# Minibinder edits against a Pseudomonas phage tail protein

The target was a phage tail protein from Pseudomonas.

Target sequence: MPTYLIDDSGALMGPVELPVVPGLGEQTPSNAVRLPELLSEPNKGFAWTMFNHEPQQVVDLRGPMYRINDGSLEEWTSLGVPPERLTTKQFPGKYYVWREGDWALDKEAQRVALASAALLVRDQRLQEAATRIVPLQYAADLGDATEAEKASLLEWKRYSVKLNRIEQFSDYPLQIEWPSPPSNSLEL

Starting binder sequence: SKRELRLLENKLAVFAEFLGRAIAELKKGGKSRYARRRDRLYYRYPLSSYQATKRALAEARRRAQ

Folding the sequences together gives this model.
Amino acid sequence: MPTYLIDDSGALMGPVELPVVPGLGEQTPSNAVRLPELLSEPNKGFAWTMFNHEPQQVVDLRGPMYRINDGSLEEWTSLGVPPERLTTKQFPGKYYVWREGDWALDKEAQRVALASAALLVRDQRLQEAATRIVPLQYAADLGDATEAEKASLLEWKRYSVKLNRIEQFSDYPLQIEWPSPPSNSLEL
Amino acid sequence: SKRELRLLENKLAVFAEFLGRAIAELKKGGKSRYARRRDRLYYRYPLSSYQATKRALAEARRRAQ
């Protein structure tokens, strides 16, 4: 009679040949079951289990699954149909939500988040530009600006104006055309 | 007893060999999820029996002194 071991979830694993100890005989663990016939390979996505003293195939989707509420992984360790809160469909990533049996991109959430991140970078770059503009503007106001200072002031002002207009491009915020700062701020 | 010691030594040797084969299977890569679960179960069973036998043998040896 073939022998099967029962795993922690109740699935039959085998057949197995049990060890025989000289003087003690065959060593049968408490989680063994003997069947009159060899079990066929289970159907894909199924495992054999004991139900009412007879082998029965049940759904076996044990392994990593995704929670539909936030896409986080959960190890599913039970036999049978998983609860509806879990899916085998891989969470695609940030900005996806579970809708109508599948993951769908929340385009508005994505757009809002990308826009917020872009405006933070823009405001940082505007502040850096203002640090360069203020003394150049004072030199111009006092009538003391050199030709190089006048040219630099104009370049920084143009850069600042372009930064403030990044929202006007048609693919914003999914695509952003960032202006280049004046060349004297670039490093090798 | 001498008989008890001999039987426990036999059991330890048999489960040590079984455990060695189970460890070798666990080290192989490229296996299905089913095969990995099978290998872990086939490792756990002889491991627990080996450990229990080792403890029983140590106790039996102390009693025989």
């Amino acid at each position: 009679m073939p022998t099967y071991l029962i795993d922690d979830s109740g699935a039959l694993m085998g057949p197995v040949e049990l060890p025989v100890v000289p003087g003690l005989g065959e060593q049968t663990p408490s989680n063994a079951v003997r069947l009159p016939e060899l079990l066929s390979e289970p159907n894909k996505g199924f495992a054999w289990t004991m139900f009412n003293h007879e082998p029965q195939q049940v759904v076996d989707l044990r392994g990593p699954m995704y929670r539909i509420n936030d896409g986080s992984l959960e190890e599913w360790t039970s036999l049978g149909v998983p609860p509806e809160r879990l899916t085998t469909k891989q969470f695609p990533g940030k900005y996806y939500v579970w809708r109508e049996g599948d993951w769908a991109l929340d385009k508005e959430a994505q757009r809002v988040a990308l826009a917020s991140a872009a405006l933070l970078v823009r405001d940082q770059r505007l502040q850096e530009a203002a640090t360069r503009i203020v003394p150049l503007q004072y030199a111009a106001d006092l009538g003391d600006a050199t030709e190089a200072e006048k040219a630099s002031l104009l370049e920084w002002k143009r850069y600042s104006v372009k930064l403030n207009r990044i929202e006007q491009f048609s693919d914003y915020p999914l695509q952003i055309e960032w202006p280049s700062p004046p060349s004297n701020s670039l490093e090798l | 007893s001498k008989r008890e010691l001999r039987l426990l030594e036999n059991k330890l040797a048999v489960f040590a060999e079984f455990l060695g084969r189970a460890i070798a299977e666990l080290k192989k890569g490229g296996k299905s999820r089913y095969a990995r679960r099978r290998d872990r179960l086939y490792y756990r069973y002889p491991l627990s029996s080996y450990q229990a036998t080792k403890r029983a043998l140590a106790e039996a040896r102390r009693r025989a002194q």

All structures here were computed, so every effect on binding is a prediction rather than a measurement.

## Phe15Leu + Arg33Glu

In the starting binder, which served as the first baseline, Phe15 on helix 1 lay against target Pro19 and Gln27, while Arg33 on helix 2 touched target Pro64. Predicted affinity was lower with the edits, and they were dropped.

Leu15 only grazed target Pro19, and Glu33 had no stable partner. New contacts from binder Phe18, Tyr34 and Tyr42 did not compensate. The smaller leucine probably covered the proline less well, although the charge reversal may also have mattered.

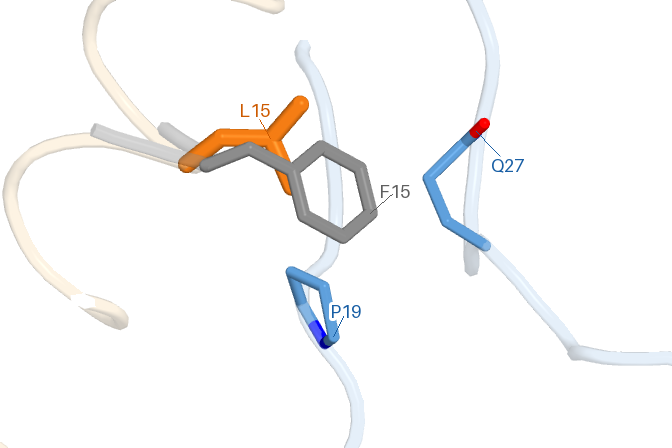
Phe15Leu beside target Pro19 and Gln27, with the old side chain gray, the new one orange and target residues blue. Each close-up shows one of several predicted models, with close polar atoms joined by dashes; a bond that most other predictions lack is treated as absent in the text.

## Leu7Met + Arg33Phe + Tyr45Met

Binder Leu7 touched target Gly23 and Leu24, and Arg33 met target Pro64. Tyr45, on helix 2, rested on target Pro19 and Pro29 and hydrogen-bonded to the Gln27 backbone.

This variant had far lower predicted affinity, so the baseline stayed. It could not be placed reliably on the target. Losing the aromatic ring at position 45 was a plausible cause, since such rings stack well against proline.

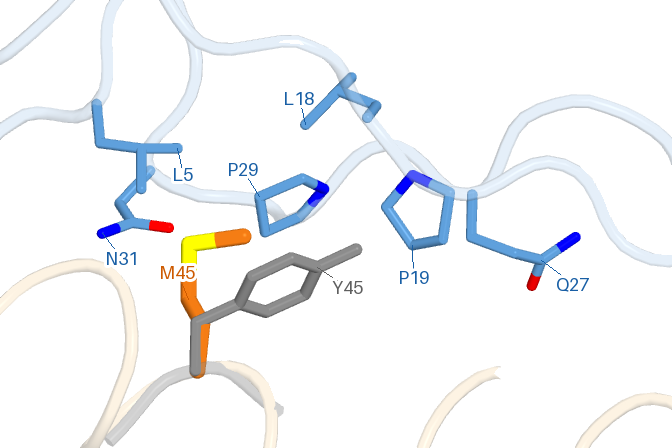
Tyr45Met laid onto the baseline pose, near target Pro19, Gln27 and Pro29.

## Arg3Gln + Leu7Met + Leu41Gln

On helix 1, Arg3 brushed target Gly23, and Leu7 met target Gly23 and Leu24. On helix 2, Leu41 sat against the target's strand residues Leu5, Asp7 and Met13.

Predicted affinity fell sharply, and the variant was discarded. No dependable bound arrangement emerged. A polar amide at position 41 may have suited the target's leucine and methionine poorly, but that edit was not tested alone.

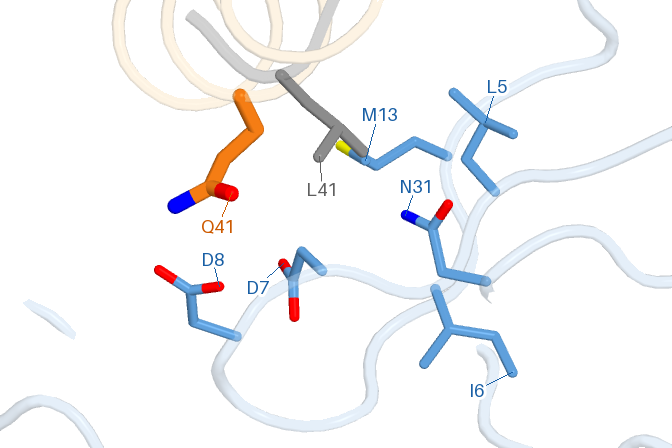
Leu41Gln with target Leu5, Asp7 and Met13.

## Tyr34Phe + Tyr45Gln

Two helix 2 tyrosines changed: Tyr34, which touched target Met13, and Tyr45, which engaged target Pro19, Pro29 and the Gln27 backbone. The result was a far lower predicted affinity, and neither edit was kept.

The binder's position became uncertain. Phenylalanine removed only a hydroxyl, whereas glutamine removed a whole ring, making position 45 the likelier cause.

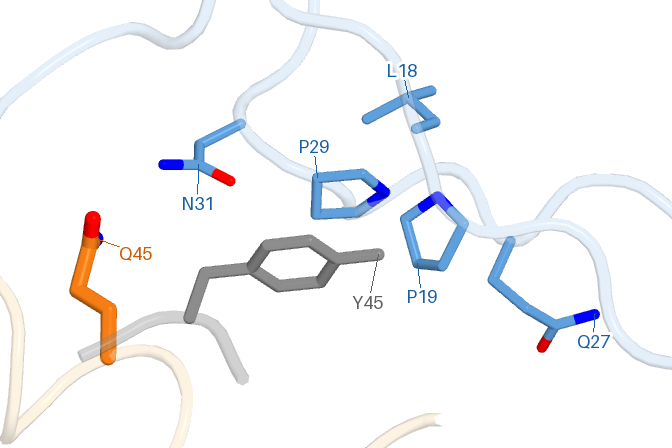
Tyr45Gln superimposed on the baseline pose, beside target Pro19, Gln27 and Pro29.

## Asn10Ser + Leu41Glu

Asn10, on helix 1, touched target Pro22 and hydrogen-bonded to its backbone, while binder Leu41 contacted target Leu5, Asp7 and Met13. The pair was rejected with much lower predicted affinity.

No trustworthy complex was available to inspect. Glutamate would have brought negative charge to a largely nonpolar patch beside target Asp7, and serine may have been too short to keep the hydrogen bond.

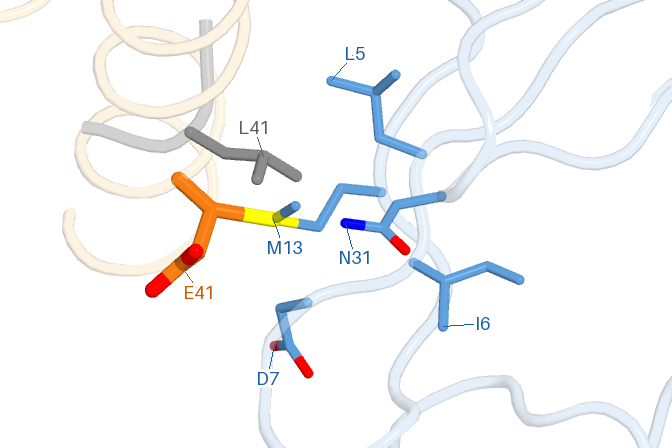
Leu41Glu near target Leu5, Asp7 and Met13.

## Leu7Met + Leu41Asn

This variant replaced binder Leu7, next to target Gly23 and Leu24, and binder Leu41, over target Leu5, Asp7 and Met13. Predicted affinity was far below that of the baseline, which remained in place.

The modeled binding position was unreliable. Asparagine probably could not reproduce the fit of Leu41, although a cost from Leu7Met could not be excluded.

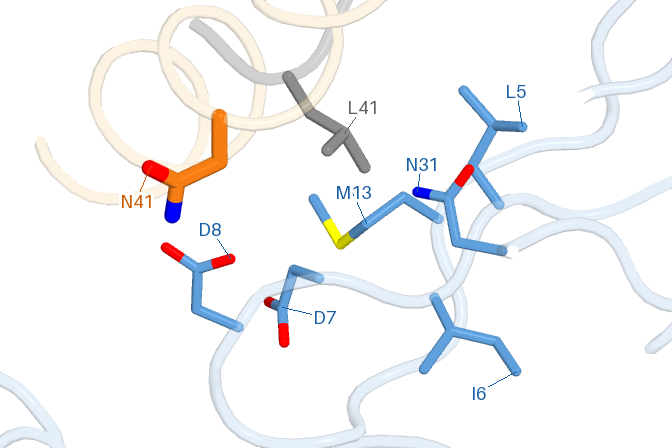
Leu41Asn overlaid on the baseline pose, with target Leu5, Asp7 and Met13.

## Phe15Leu + Tyr34His + Tyr45Arg

Before these edits, binder Phe15 and Tyr45 both contacted target Pro19 and Gln27, with Tyr45 also reaching target Pro29. Binder Tyr34 leaned on target Met13.

A large drop in predicted affinity ruled the variant out. It had no convincing placement, perhaps because both helices lost a ring facing target Pro19 at once.

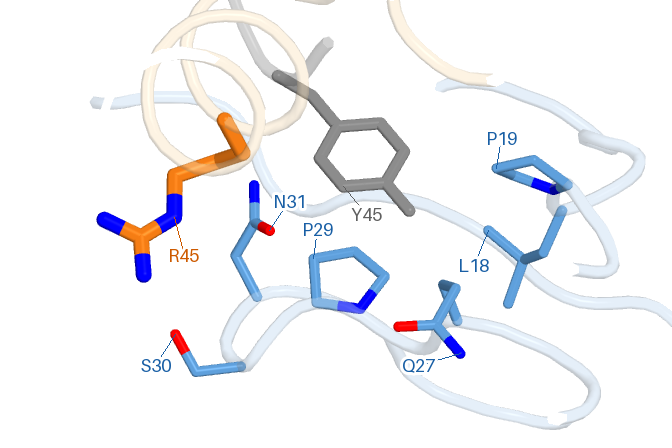
Tyr45Arg laid onto the baseline pose, near target Pro19, Gln27 and Pro29.

## Phe15Lys + Phe18Gln + Tyr45Asn

Binder Phe15, Phe18 and Tyr45 formed an aromatic cluster around target Pro19. With all three replaced, predicted affinity was far lower, and the baseline was retained.

The new contacts could not be established. Polar and charged side chains presumably offered the proline little of the broad nonpolar surface that the rings had supplied.

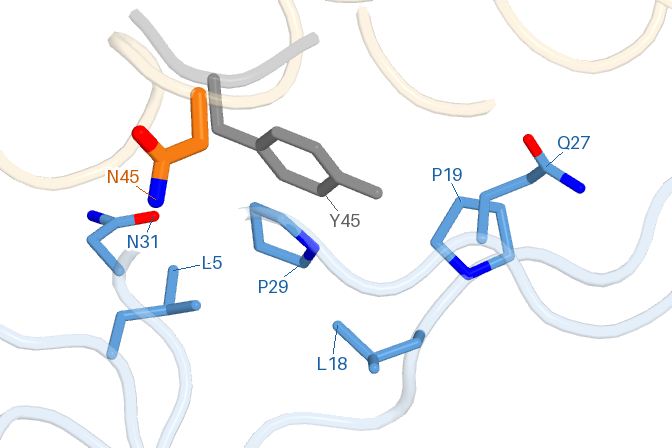
Tyr45Asn placed in the baseline pose, with target Leu18, Pro19, Gln27 and Pro29.

## Phe18Arg + Arg33Val + Tyr34Arg

Binder Phe18, Arg33 and Tyr34 touched target Pro19, Pro64 and Met13, respectively. These edits lowered predicted affinity greatly and were set aside.

No clear binding mode was found. Putting charged arginines where rings had met nonpolar target residues was a possible cause, though the three effects could not be separated.

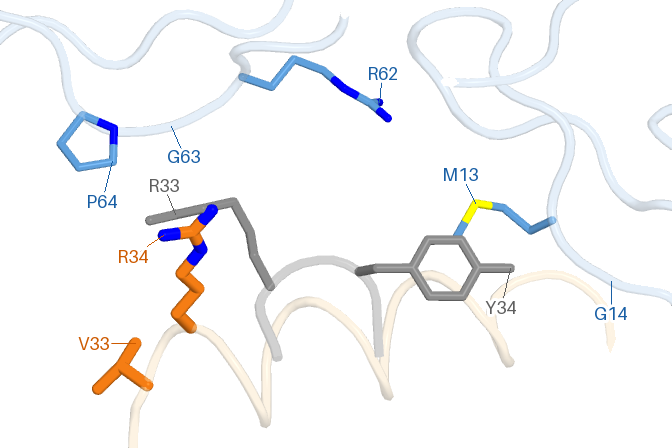
Arg33Val + Tyr34Arg overlaid on the baseline pose, near target Met13, Arg62 and Pro64.

## Phe15His + Leu41Ile

Binder Phe15 lay on target Pro19 and Gln27, and binder Leu41 spanned target Leu5, Asp7 and Met13. Predicted affinity came out far lower, leaving the baseline unchanged.

His15 kept the same partners, but Ile41 retained only target Asp7. Binder Phe18 gained contact with target Leu18, and binder Tyr42 hydrogen-bonded to the target's Glu17 backbone. Isoleucine branches closer to the backbone than leucine, so its lost contacts suggested that shape mattered as well as hydrophobicity. The more polar histidine may have added to the cost.

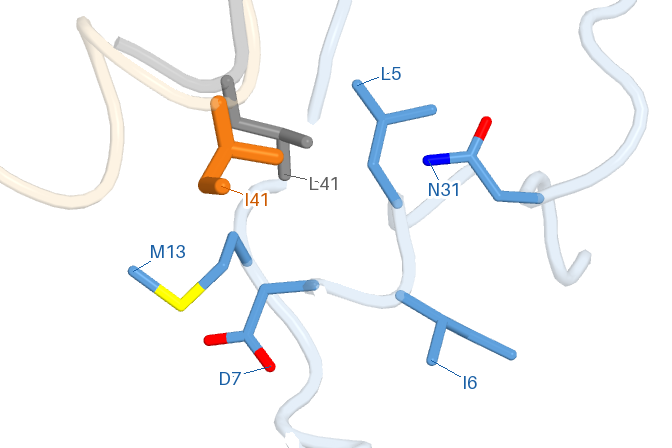
Leu41Ile alongside target Leu5, Asp7 and Met13.

## Tyr34Ala + Arg38Tyr + Leu41Met

All three helix 2 residues touched target Met13, Arg38 only lightly, and Leu41 also met target Leu5 and Asp7. The variant showed much lower predicted affinity and was not carried forward.

Its placement was too uncertain to assign contacts. Removing one ring, adding another and exchanging leucine for a flexible chain may together have spoiled the fit around target Met13.

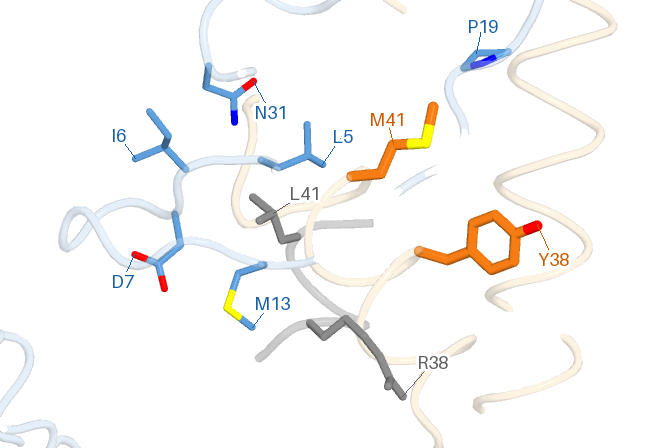
Arg38Tyr + Leu41Met superimposed on the baseline pose, with target Leu5, Asp7 and Met13.

## Tyr45Trp + Ser49Glu

Binder Tyr45 contacted target Pro19 and Pro29 and hydrogen-bonded to the Gln27 backbone. Ser49, a turn further along helix 2, had no lasting target contact. Predicted affinity was higher, and this variant became the baseline.

Trp45 lost the hydrogen bond but lay against target Pro19, Gln27, Thr28 and Pro29, while Glu49 found no regular partner. Binder Phe18 added contacts with target Glu17 and Leu18, and binder Arg33 hydrogen-bonded to the target's Arg62 backbone. Broader coverage of the loop by the larger ring was the likeliest explanation, although Tyr45Trp was never tested alone.

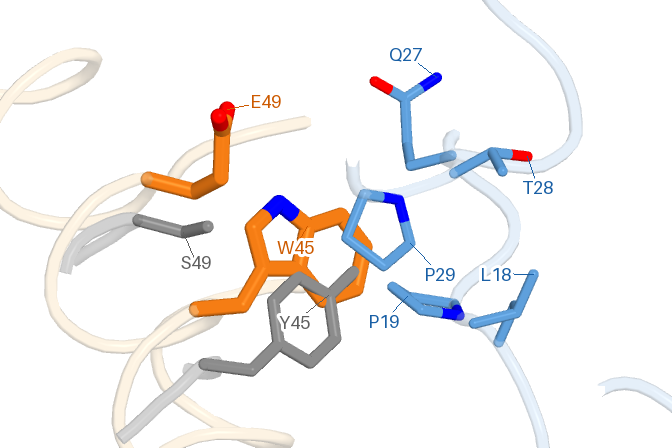
Tyr45Trp + Ser49Glu with target Pro19, Gln27, Thr28 and Pro29.

## Val14Asp + Leu41Lys + Tyr42Lys

In the new baseline, Val14 touched target Pro19 and Val21, and Leu41 met target Leu5, Asp7 and Met13. Binder Tyr42 rested on target Leu5 and Val16 and hydrogen-bonded to the Glu17 backbone.

Predicted affinity dropped steeply, and the edits were rejected. The complex could not be modeled with confidence. Burying charges against these mostly nonpolar surfaces would probably have been costly.

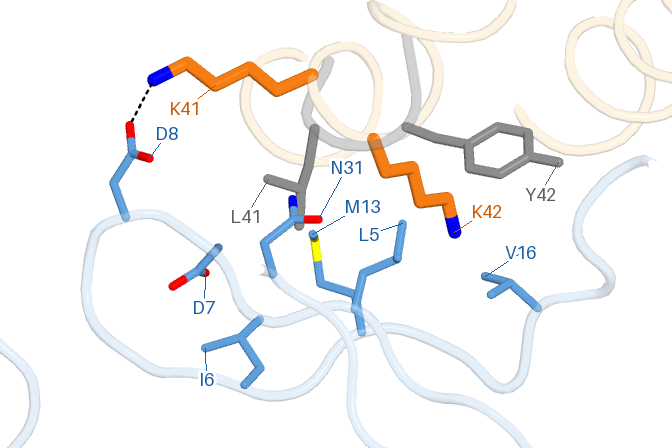
Leu41Lys + Tyr42Lys near target Leu5, Asp7, Met13 and Val16.

## Ala16Gly + Glu25Ala + Pro46Val

Ala16 and Glu25 on helix 1 and Pro46 on helix 2 made no consistent contact with the target. Together the edits gave higher predicted affinity, and they joined Tyr45Trp + Ser49Glu in the baseline.

The new residues also stayed off the interface, though binder Tyr42 gained packing against target Glu17. The contacts did little to explain the result. Removing a proline, which lacks the backbone NH used in helical hydrogen bonds, may have steadied helix 2 beside Trp45.

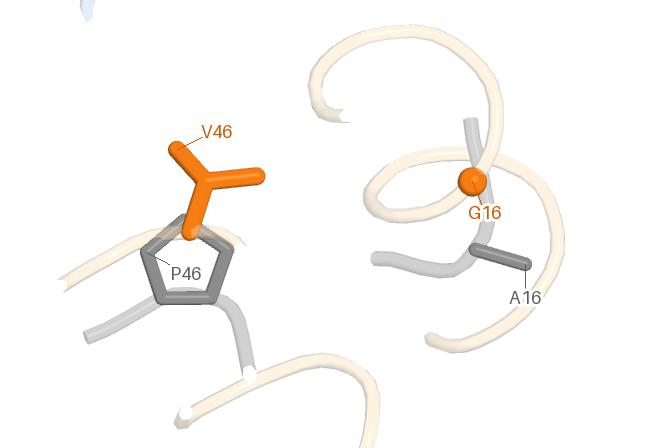
Ala16Gly + Pro46Val, with no target residue near enough to be drawn.

## Tyr50Phe + Ala64Arg

Neither Tyr50 nor Ala64, both on helix 2, had a regular target partner. Predicted affinity was essentially unchanged, and the baseline was kept.

Phe50 and Arg64 likewise made no lasting contact, which probably explained their small effect.

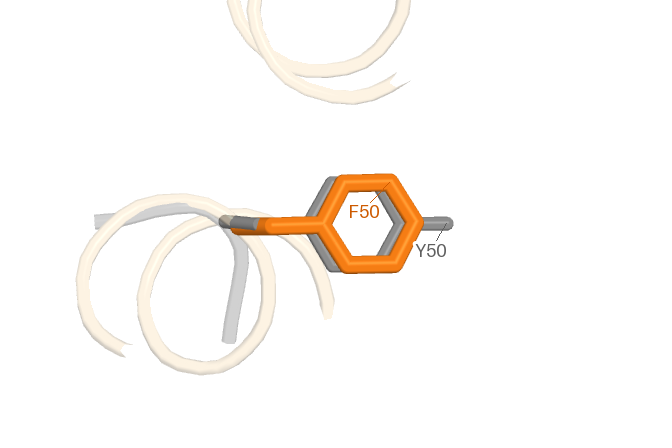
Tyr50Phe, with no target residue within drawing distance.

## Val14Met + Arg38Val

Binder Val14 sat against target Pro19 and Val21, and binder Arg38 now lay on target Met13 and Gly14. The variant roughly matched the baseline in predicted affinity and was not adopted.

Met14 kept its partners and added target Val20, and Val38 preserved the arginine's contacts. However, binder Arg37 lost its packing and backbone hydrogen bond with target Arg62. The gains and losses may have canceled.

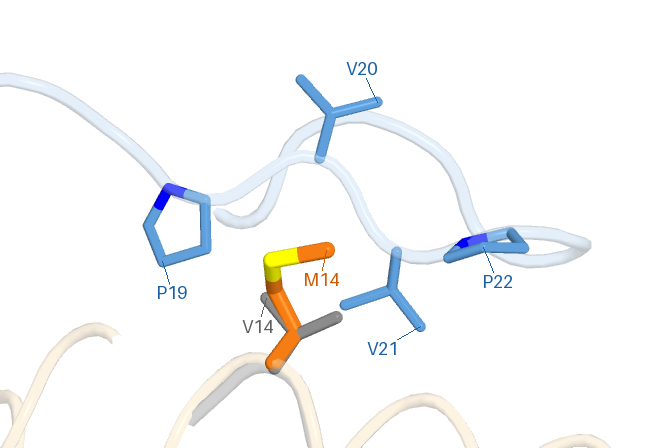
Val14Met beside target Pro19, Val20, Val21 and Pro22.

## Ala16Gly + Glu25Ala + Tyr45Trp + Pro46Val + Ser49Glu

The best design carried these five edits. Its predicted affinity was far higher than that of the starting binder, and its interface was modeled with confidence.

Final binder sequence: SKRELRLLENKLAVFGEFLGRAIAALKKGGKSRYARRRDRLYYRWVLSEYQATKRALAEARRRAQ

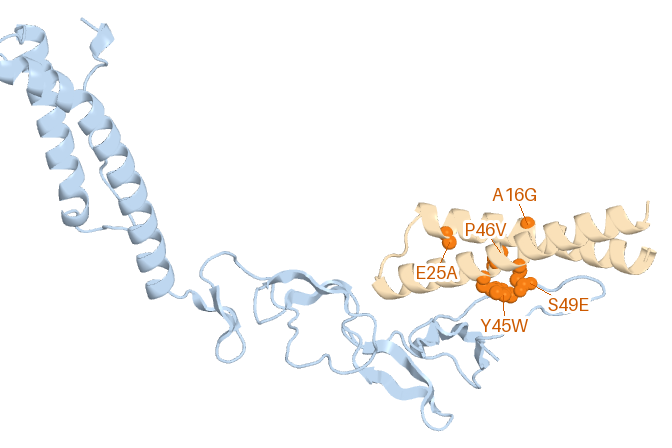
The final complex, with the target pale blue, the binder pale orange and side chains that differ from the start as orange spheres.

## What the predictions favored

The predictions favored aromatic rings around the target loop containing Pro19 and Pro29: phenylalanine at binder positions 15 and 18, and tryptophan at 45. On the target's strands, they favored binder Leu41 against Leu5 and Met13, flanked by binder Tyr34 and Tyr42, which combined packing with hydrogen bonds to the target backbone.

Binder Leu7, Asn10, Lys11 and Val14 lined the target loop from Val21 to Leu24, and position 14 appeared to accept a larger nonpolar side chain. In the final model, binder Arg21, Arg37 and Arg44 formed salt bridges with target Glu17, Asp60 and Asp8, respectively, although no variant tested them.

Because edits always came in groups, the preferences at single positions remained inferences. The predictions argued against nonaromatic residues at binder positions 15, 18 and 45, and against charges on the nonpolar contact surface. They also argued against replacing Leu41, since every variant that did so, even with isoleucine or methionine, had far lower predicted affinity.